# Editing a minibinder against a bacterial MarR-type protein

The target was a bacterial protein with a MarR-type helix-turn-helix domain, a fold common among transcriptional regulators. Its site lay mainly along its first helix, with contributions from later helices, a central loop and a stretch near the C-terminus.

Target sequence: MSELRTLFDLIGVLARKRYQTADRLFATLGLNHTEARLLTLLNAEANAVSQDVLSQKVYVDRSNVGRALDRLARENYLVKRKDPSDKRANLVLITDKGRTTAQEIRRLGDEMATTFFGDLTEDEAGQIVRMLRQSETKGDPIHDENL

Starting binder, 94 residues: MSKFLKLLKLFTAVLKHDFDEDDPDLKPVKKYINEALKILKEGDENGEPESVVAKKVKKALIEVVKEGTKSPSKKADMAAFFAHWILEIFFGIN

Backbone model:
């Protein structure tokens, strides 16, 4: 099998394994993928966040974000408040339960990475990351603090 | 074509291969997957700068995520998850 064909097949296998593993992990927490992503984003925020900002950051349409936020609020992972300056807008604030759950999601994600790639050194992993994230000569991803 | 764009094209081609079946639930995601590959092909043919091509591909893959997560289909959700993984790998998106 050619190296190009081997790489093509491995990417497909890894993508499917990653999805299946994430699906199992989120199910053990009682969450779907959208809910897990929302909690992860909210845990990174110090302040209340609008529903529109969350939709943009998870790349999920506003209707599906709204349904996910309603389920998370019912389970006390977050609270929703009306924006004082726009009564049609909702602000979202993570609870202690939501923050604890988001930290567990992060821990499980780190554990998964160690399981799949733990034989690589940090330098070897860094070389692979740099190869995949090479961009135009300006805007080097390694120097971008938001990555 | 740069190494970055060659690898981005490879991952996007795997995404296309895995979700190219004739399924009505996949039609919206297939549209944007095909758009991403067309951008890569035409960018190479026309000598477009890497940053211009990459930005357009990023936008198309974001639409794959949006369309896949709209669908109740598990296959469409898998395509969205894969597209999001490509965005994380190549563009540092959460």
């Amino acid at each position: 099998m050619s190296e190009l064909r081997t790489l093509f097949d491995l990417i497909g296998v890894l993508a499917r394994k990653r999805y299946q593993t994430a699906d199992r992990l989120f199910a053990t927490l009682g969450l779907n993928h959208t809910e897990a992503r929302l909690l992860t984003l909210l845990n990174a925020e110090a302040n209340a966040v609008s529903q529109d900002v969350l939709s943009q950051k998870v790349y999920v349409d506003r209707s599906n974000v709204g349904r996910a936020l309603d389920r998370l609020a019912r389970e006390n992972y977050l609270v929703k408040r009306k924006d004082p300056s726009d009564k049609r807008a909702n602000l979202v604030l993570i609870t202690d339960k939501g923050r604890t759950t988001a930290q567990e999601i992060r821990r499980l994600g780190d554990e998964m990475a160690t399981t799949f790639f733990g034989d690589l050194t940090e330098d070897e992993a860094g070389q692979i990351v740099r190869m995949l994230r090479q961009s135009e000569t300006k805007g080097d991803p390694i120097h971008d603090e938001n990555l | 074509m740069s190494k970055f764009l060659k690898l981005l094209k490879l991952f996007t081609a795997v995404l296309k291969h895995d979700f190219d079946e004739d399924d009505p639930d996949l039609k919206p995601v297939k549209k944007y997957i095909n758009e991403a590959l067309k951008i890569l092909k035409e960018g190479d043919e026309n000598g477009e700068p890497e940053s211009v091509v990459a930005k357009k591909v990023k936008k198309a893959l974001i639409e794959v995520v949006k369309e896949g997560t709209k669908s109740p289909s598990k296959k469409a959700d898998m395509a969205a998850f894969f597209a999001h993984w490509i965005l994380e790998i190549f563009f540092g998106i959460n």

All structures and outcomes here are a model's predictions, plausible but untested by experiment. Each mutant was made from, and compared with, the best design so far, called the template.

## Binder helices 3 and 4

The first mutant changed binder Lys66 to Phe and Trp85 to Asp. Its affinity was estimated to be far lower than the template's. Lys66, in helix 3, had only grazed target Tyr59, while Trp85, in helix 4, had rested against target Ala15 and Arg18. The mutant could not be placed reliably on the target. Trading a broad ring for a small charged group probably removed useful packing, though the two edits were not tested separately.

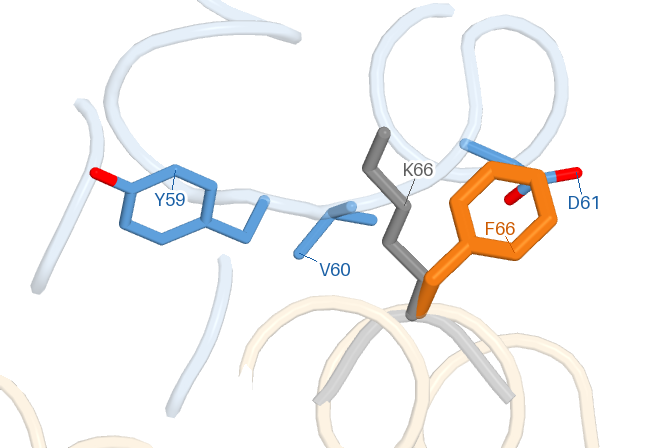
Binder Lys66 to Phe near target Tyr59, Val60 and Asp61, with the old side chain gray, the new one orange and target residues blue. Throughout, dashed lines are the polar contacts of just the one model drawn; the text follows the consensus of the predictions, so the two can differ.

Next came Phe81 to Tyr with Ile89 to Val, and the takeaway was that predicted binding deteriorated. In helix 4, Tyr81 kept the phenylalanine's packing against target Arg18, Tyr19, Ala22 and His33 and added a hydrogen bond to Arg18. Binder Glu88 also gained a salt bridge to target Arg37. The shorter Val89, however, lost the isoleucine's contact with target Leu132 and its backbone hydrogen bond to Arg133. Those losses may have outweighed the new polar contacts.

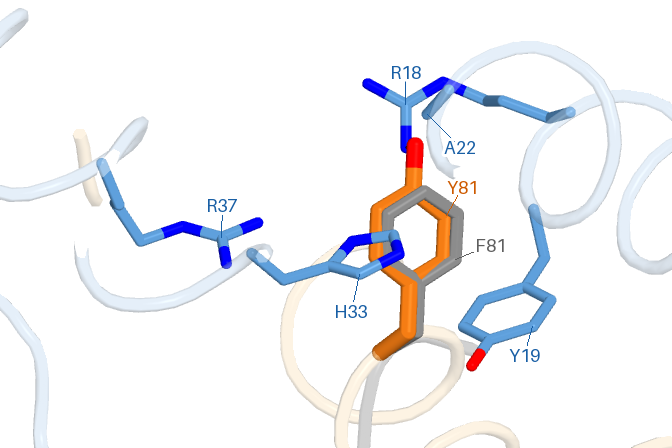
Binder Phe81 to Tyr among target Arg18, Tyr19, Ala22, His33 and Arg37.

## Binder helix 1 and the wider nonpolar face

For computed binding, changing Phe4 to Tyr and Val14 to Ala was inconsequential, and the template stayed. Binder Phe4 had lain against target Gln134, and the tyrosine also reached Arg133 and Ser135. Ala14 still touched target Phe8 and Ile11, as the valine had. Either both edits were tolerated or their effects cancelled.

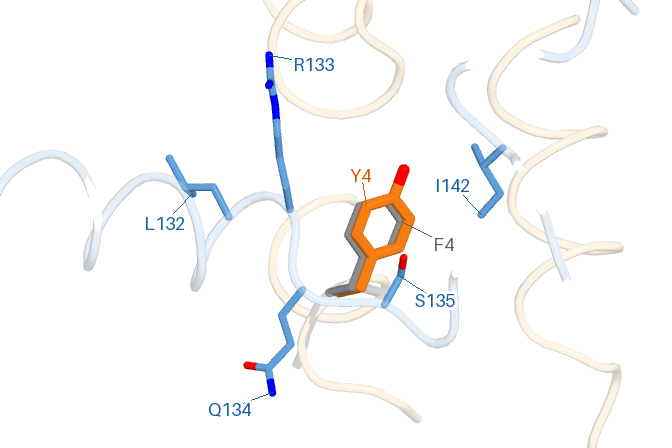
Binder Phe4 to Tyr beside target Arg133, Gln134 and Ser135.

The mutant with Phe11 to Gln and Val65 to Ala had an estimated affinity far below the template's. Binder Phe11 had packed against target Ile11, and Val65, in helix 3, against target Tyr59. No trustworthy arrangement of the complex emerged. One edit made a nonpolar contact polar and the other shrank a side chain, so both patches may have suffered.

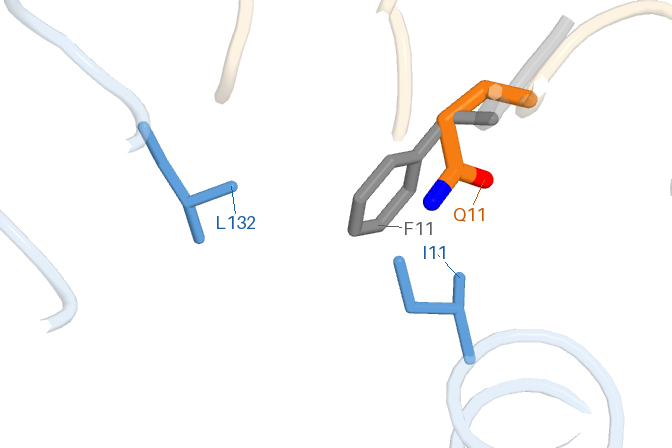
Binder Phe11 to Gln near target Ile11 and Leu132.

With Phe11 to Tyr and Phe82 to Tyr, the prediction was that binding deteriorated sharply. Both binder rings had met target Ile11, and Phe82, from helix 4, also touched Ala15. The model could not settle how this mutant docked. Tyrosine adds only a hydroxyl, but that group needs room and a hydrogen-bond partner, which this nonpolar surface may not have offered.

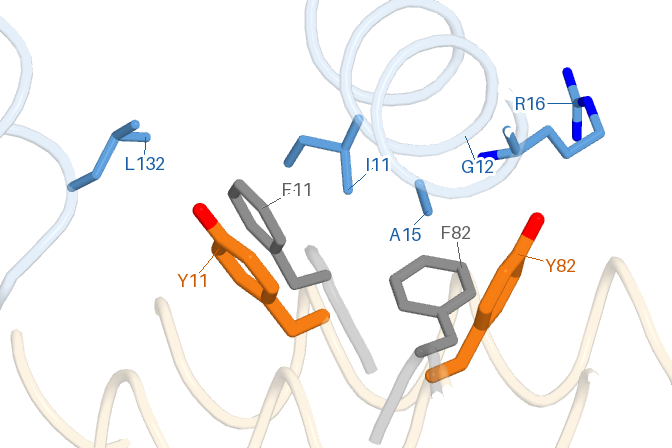
Binder Phe82 to Tyr and Phe11 to Tyr near target Ile11, Gly12, Ala15, Arg16 and Leu132.

Leu10 to Phe with Phe81 to Gln was very harmful to modelled binding. Binder Leu10 had nestled against target Leu7, Phe8 and Ile11, and Phe81 had spanned the surface from target Arg18 to His33. The mutant's position on the target was too uncertain to read contacts from. Crowding at position 10, loss of the ring at 81, or both could have been responsible.

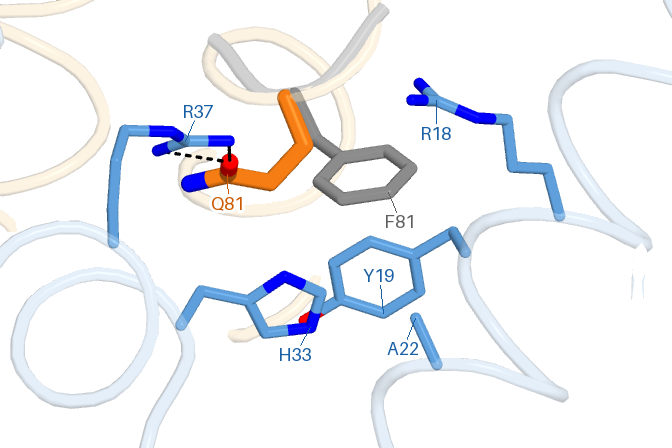
Binder Phe81 to Gln among target Arg18, Tyr19, Ala22, His33 and Arg37.

## Around target Tyr19 and Phe8

The Asp77 to Glu mutant's affinity was estimated to be higher than the template's, and it became the new template. Binder Asp77, in helix 4, had hydrogen-bonded to target Tyr19. Glutamate, one methylene longer, kept that bond and also packed against Tyr19 and His33, while binder Glu50 gained a hydrogen bond to target Ser135. The added reach apparently outweighed bringing a negative charge close to target Asp23.

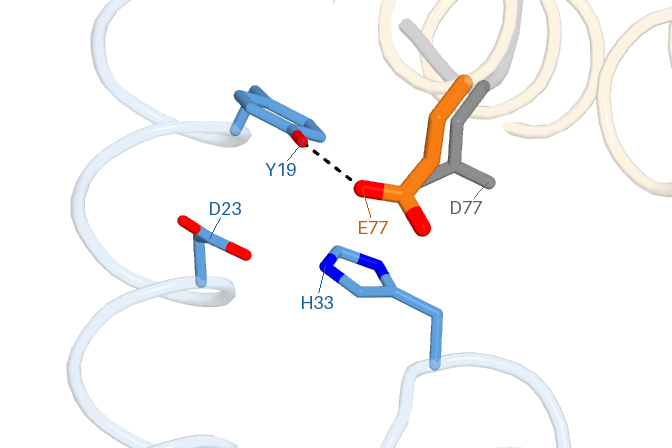
Binder Asp77 to Glu beside target Tyr19, Asp23 and His33.

The takeaway for Phe81 to Arg with Phe91 to Ser was a steep fall in predicted binding. Binder Phe91, late in helix 4, had touched Ile142 in the target's tail, and Phe81 had lain against target Arg18 and its neighbours. No dependable complex was obtained. Both rings were gone, and an arginine at 81 might also have been repelled by Arg18.

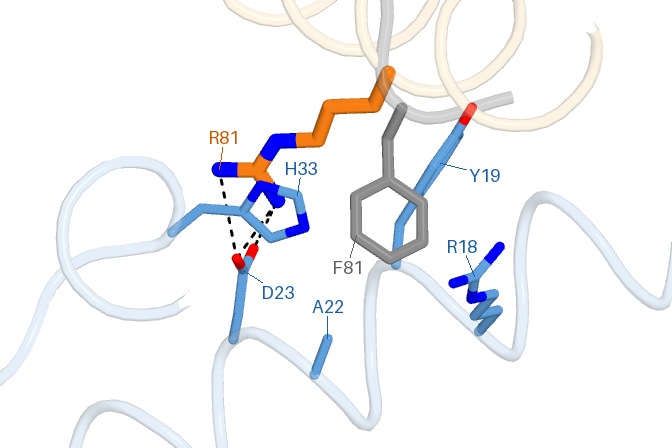
Binder Phe81 to Arg among target Arg18, Tyr19, Ala22, Asp23 and His33.

On its own, Val14 to Thr was harmful to expected binding. The binder's threonine touched target Phe8 and Ile11 just as valine had, so the contacts alone did not explain the drop. The two side chains have similar shapes, but threonine replaces a methyl with a hydroxyl. Since alanine had seemed acceptable here in an earlier pair, polarity probably mattered more than size.

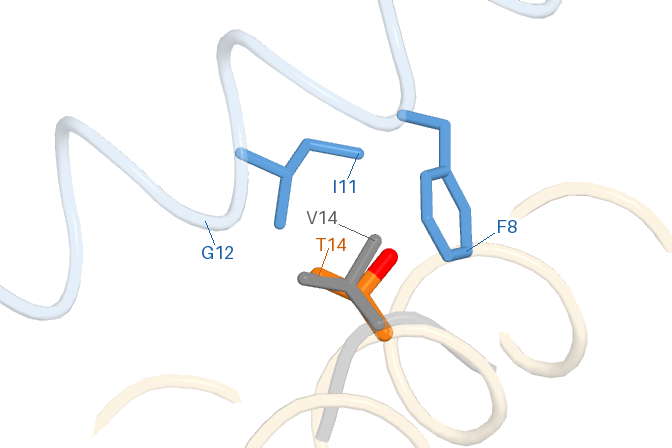
Binder Val14 to Thr beside target Phe8, Ile11 and Gly12.

## The target's C-terminal stretch and first helix

Phe81 to Gln returned, now with Phe91 to Arg, and estimated affinity was lower than the template's. Binder Gln81 still touched target Tyr19 and His33 and hydrogen-bonded to Arg37, but no longer packed against Arg18 or Ala22. Binder Arg91 gave up target Ile142 for a salt bridge with Asp144, while approaching the like-charged Arg133. Elsewhere, binder His84 and Leu87 met target Tyr59 as Ile93 left it, and the Glu50 hydrogen bond disappeared. The new polar contacts seemed a poor exchange for aromatic packing.

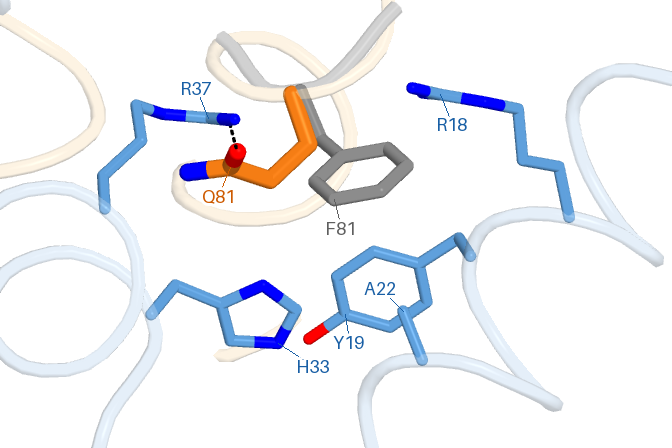
Binder Phe81 to Gln near target Arg18, Tyr19, Ala22, His33 and Arg37.

For Leu7 to Lys with Phe91 to Trp, the computed verdict was that binding weakened. Binder Leu7, in helix 1, had packed against target Met131 and Leu132. The lysine still touched Leu132 and hydrogen-bonded to the backbone of Met131, Leu132 and Gln134, while Trp91 only brushed target Ile142. Binder Leu87 gained contact with target Tyr59, but Phe4 and Glu50 lost contacts with target Gln134 to Glu136. The new hydrogen bonds may not have repaid the lost packing and the cost of partly burying a charge.

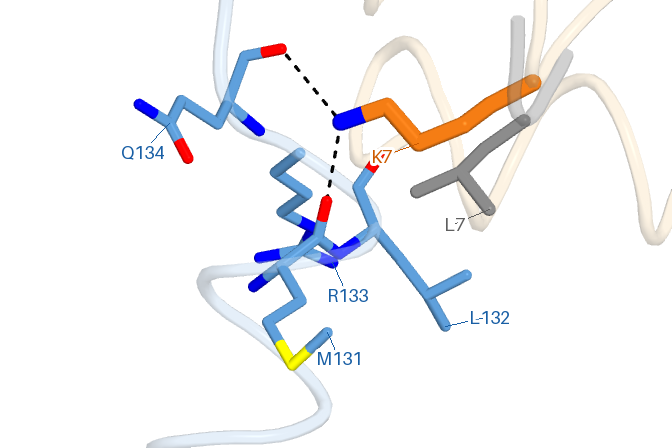
Binder Leu7 to Lys beside target Met131, Leu132, Arg133 and Gln134.

Lys3 to His with Met78 to Phe was beneficial for predicted binding, and this mutant became the template. Binder position 3 barely reached the target before or after. In helix 4, Met78 had packed only against target Tyr19, whereas the phenylalanine also covered Ala15 and Arg16. Binder Glu77 gained a hydrogen bond to target His33, though Phe4, Glu50 and Lys74 each lost some contact. The ring's broader packing was the likelier cause, but neither edit was tested alone.

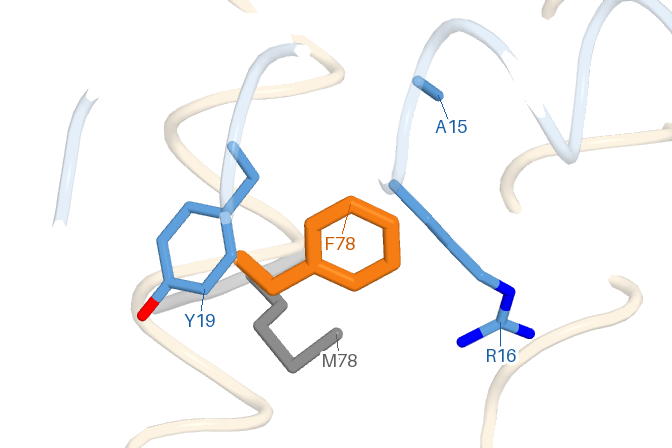
Binder Met78 to Phe against target Ala15, Arg16 and Tyr19.

## Around target Arg16 and Tyr59

The mutant with Asp18 to Glu and Val65 to Ile had a higher estimated affinity than the template and replaced it. Binder Glu18, in helix 1, kept the salt bridge to target Arg16, and Ile65 kept the packing against target Tyr59. Unchanged partners left the gain unexplained. Each side chain grew by one carbon, so either may have fitted its existing contact more comfortably.

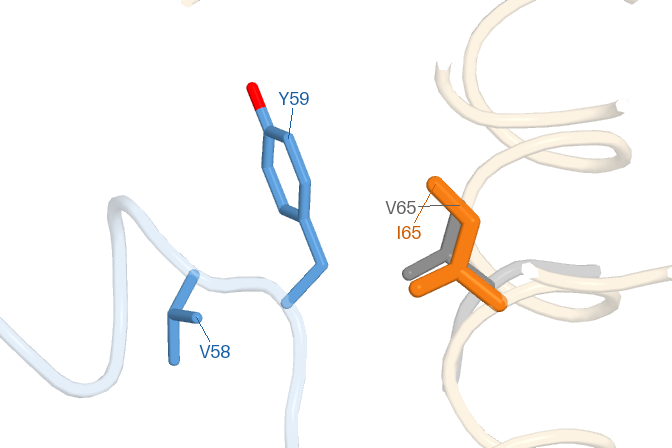
Binder Val65 to Ile beside target Val58 and Tyr59.

The takeaway for Glu77 to Asn with Phe78 to Glu was that modelled binding deteriorated greatly. Binder Asn77 lost the hydrogen bonds to target Tyr19 and His33 and scarcely reached Tyr19. Glu78 touched Tyr19 but left target Ala15 and Arg16 uncovered. Neither removing the charge near target Asp23 nor a new contact between binder Phe4 and target Ile142 appeared to compensate.

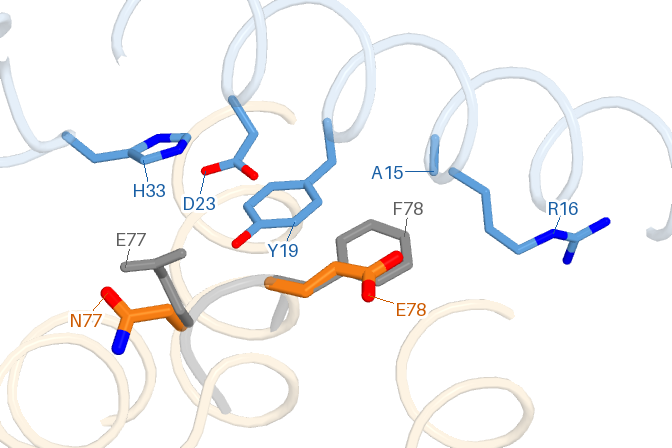
Binder Glu77 to Asn and Phe78 to Glu near target Ala15, Arg16, Tyr19, Asp23 and His33.

The single edit Lys66 to Pro was very harmful to predicted binding. In this template, binder Lys66 lay against target Tyr59, but the mutant had no well-defined position on the target. Proline cannot donate the backbone hydrogen bond a helix needs, so it may have distorted helix 3 and displaced neighbouring contacts.

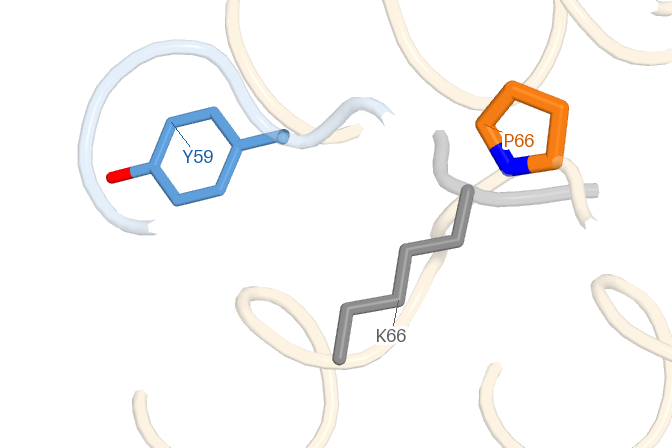
Binder Lys66 to Pro near target Tyr59.

## What this target wants from a binder

The best design carried Lys3 to His, Asp18 to Glu, Val65 to Ile, Asp77 to Glu and Met78 to Phe. It was predicted to bind far better than the starting binder, with a confidently modelled interface.

Final sequence: MSHFLKLLKLFTAVLKHEFDEDDPDLKPVKKYINEALKILKEGDENGEPESVVAKKVKKALIEVIKEGTKSPSKKAEFAAFFAHWILEIFFGIN

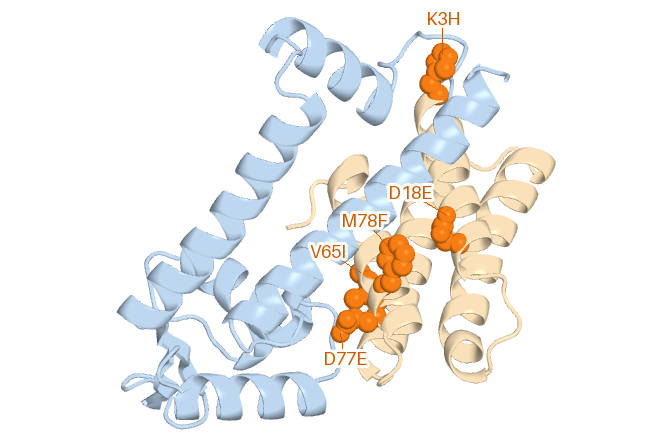
The final complex, with the target pale blue, the binder pale orange and the side chains that differ from the start as orange spheres.

The predictions favored a broad nonpolar face against the target's first helix. Binder Leu10, Phe11 and Val14 covered the patch around target Ile11, while the rings of Phe78, Phe81, Phe82 and Trp85 covered the stretch from target Ala15 to Ala22. Binder Ile62, Ile65, Lys66 and Ile93 surrounded target Tyr59, and Leu7 and Ile89 met target Leu132 and Arg133.

Around that face, the predictions favored polar side chains long enough to reach their partners, especially binder Glu77 at target Tyr19 and His33. Binder Glu18, Lys74 and Glu88 formed salt bridges with target Arg16, Asp23 and Arg18, respectively.

They disfavored a hydroxyl at binder position 14 and proline at 66. On the less direct evidence of paired edits, they also argued against making the aromatic positions polar or charged, shortening positions 65 and 89, and trading packing for extra hydrogen bonds.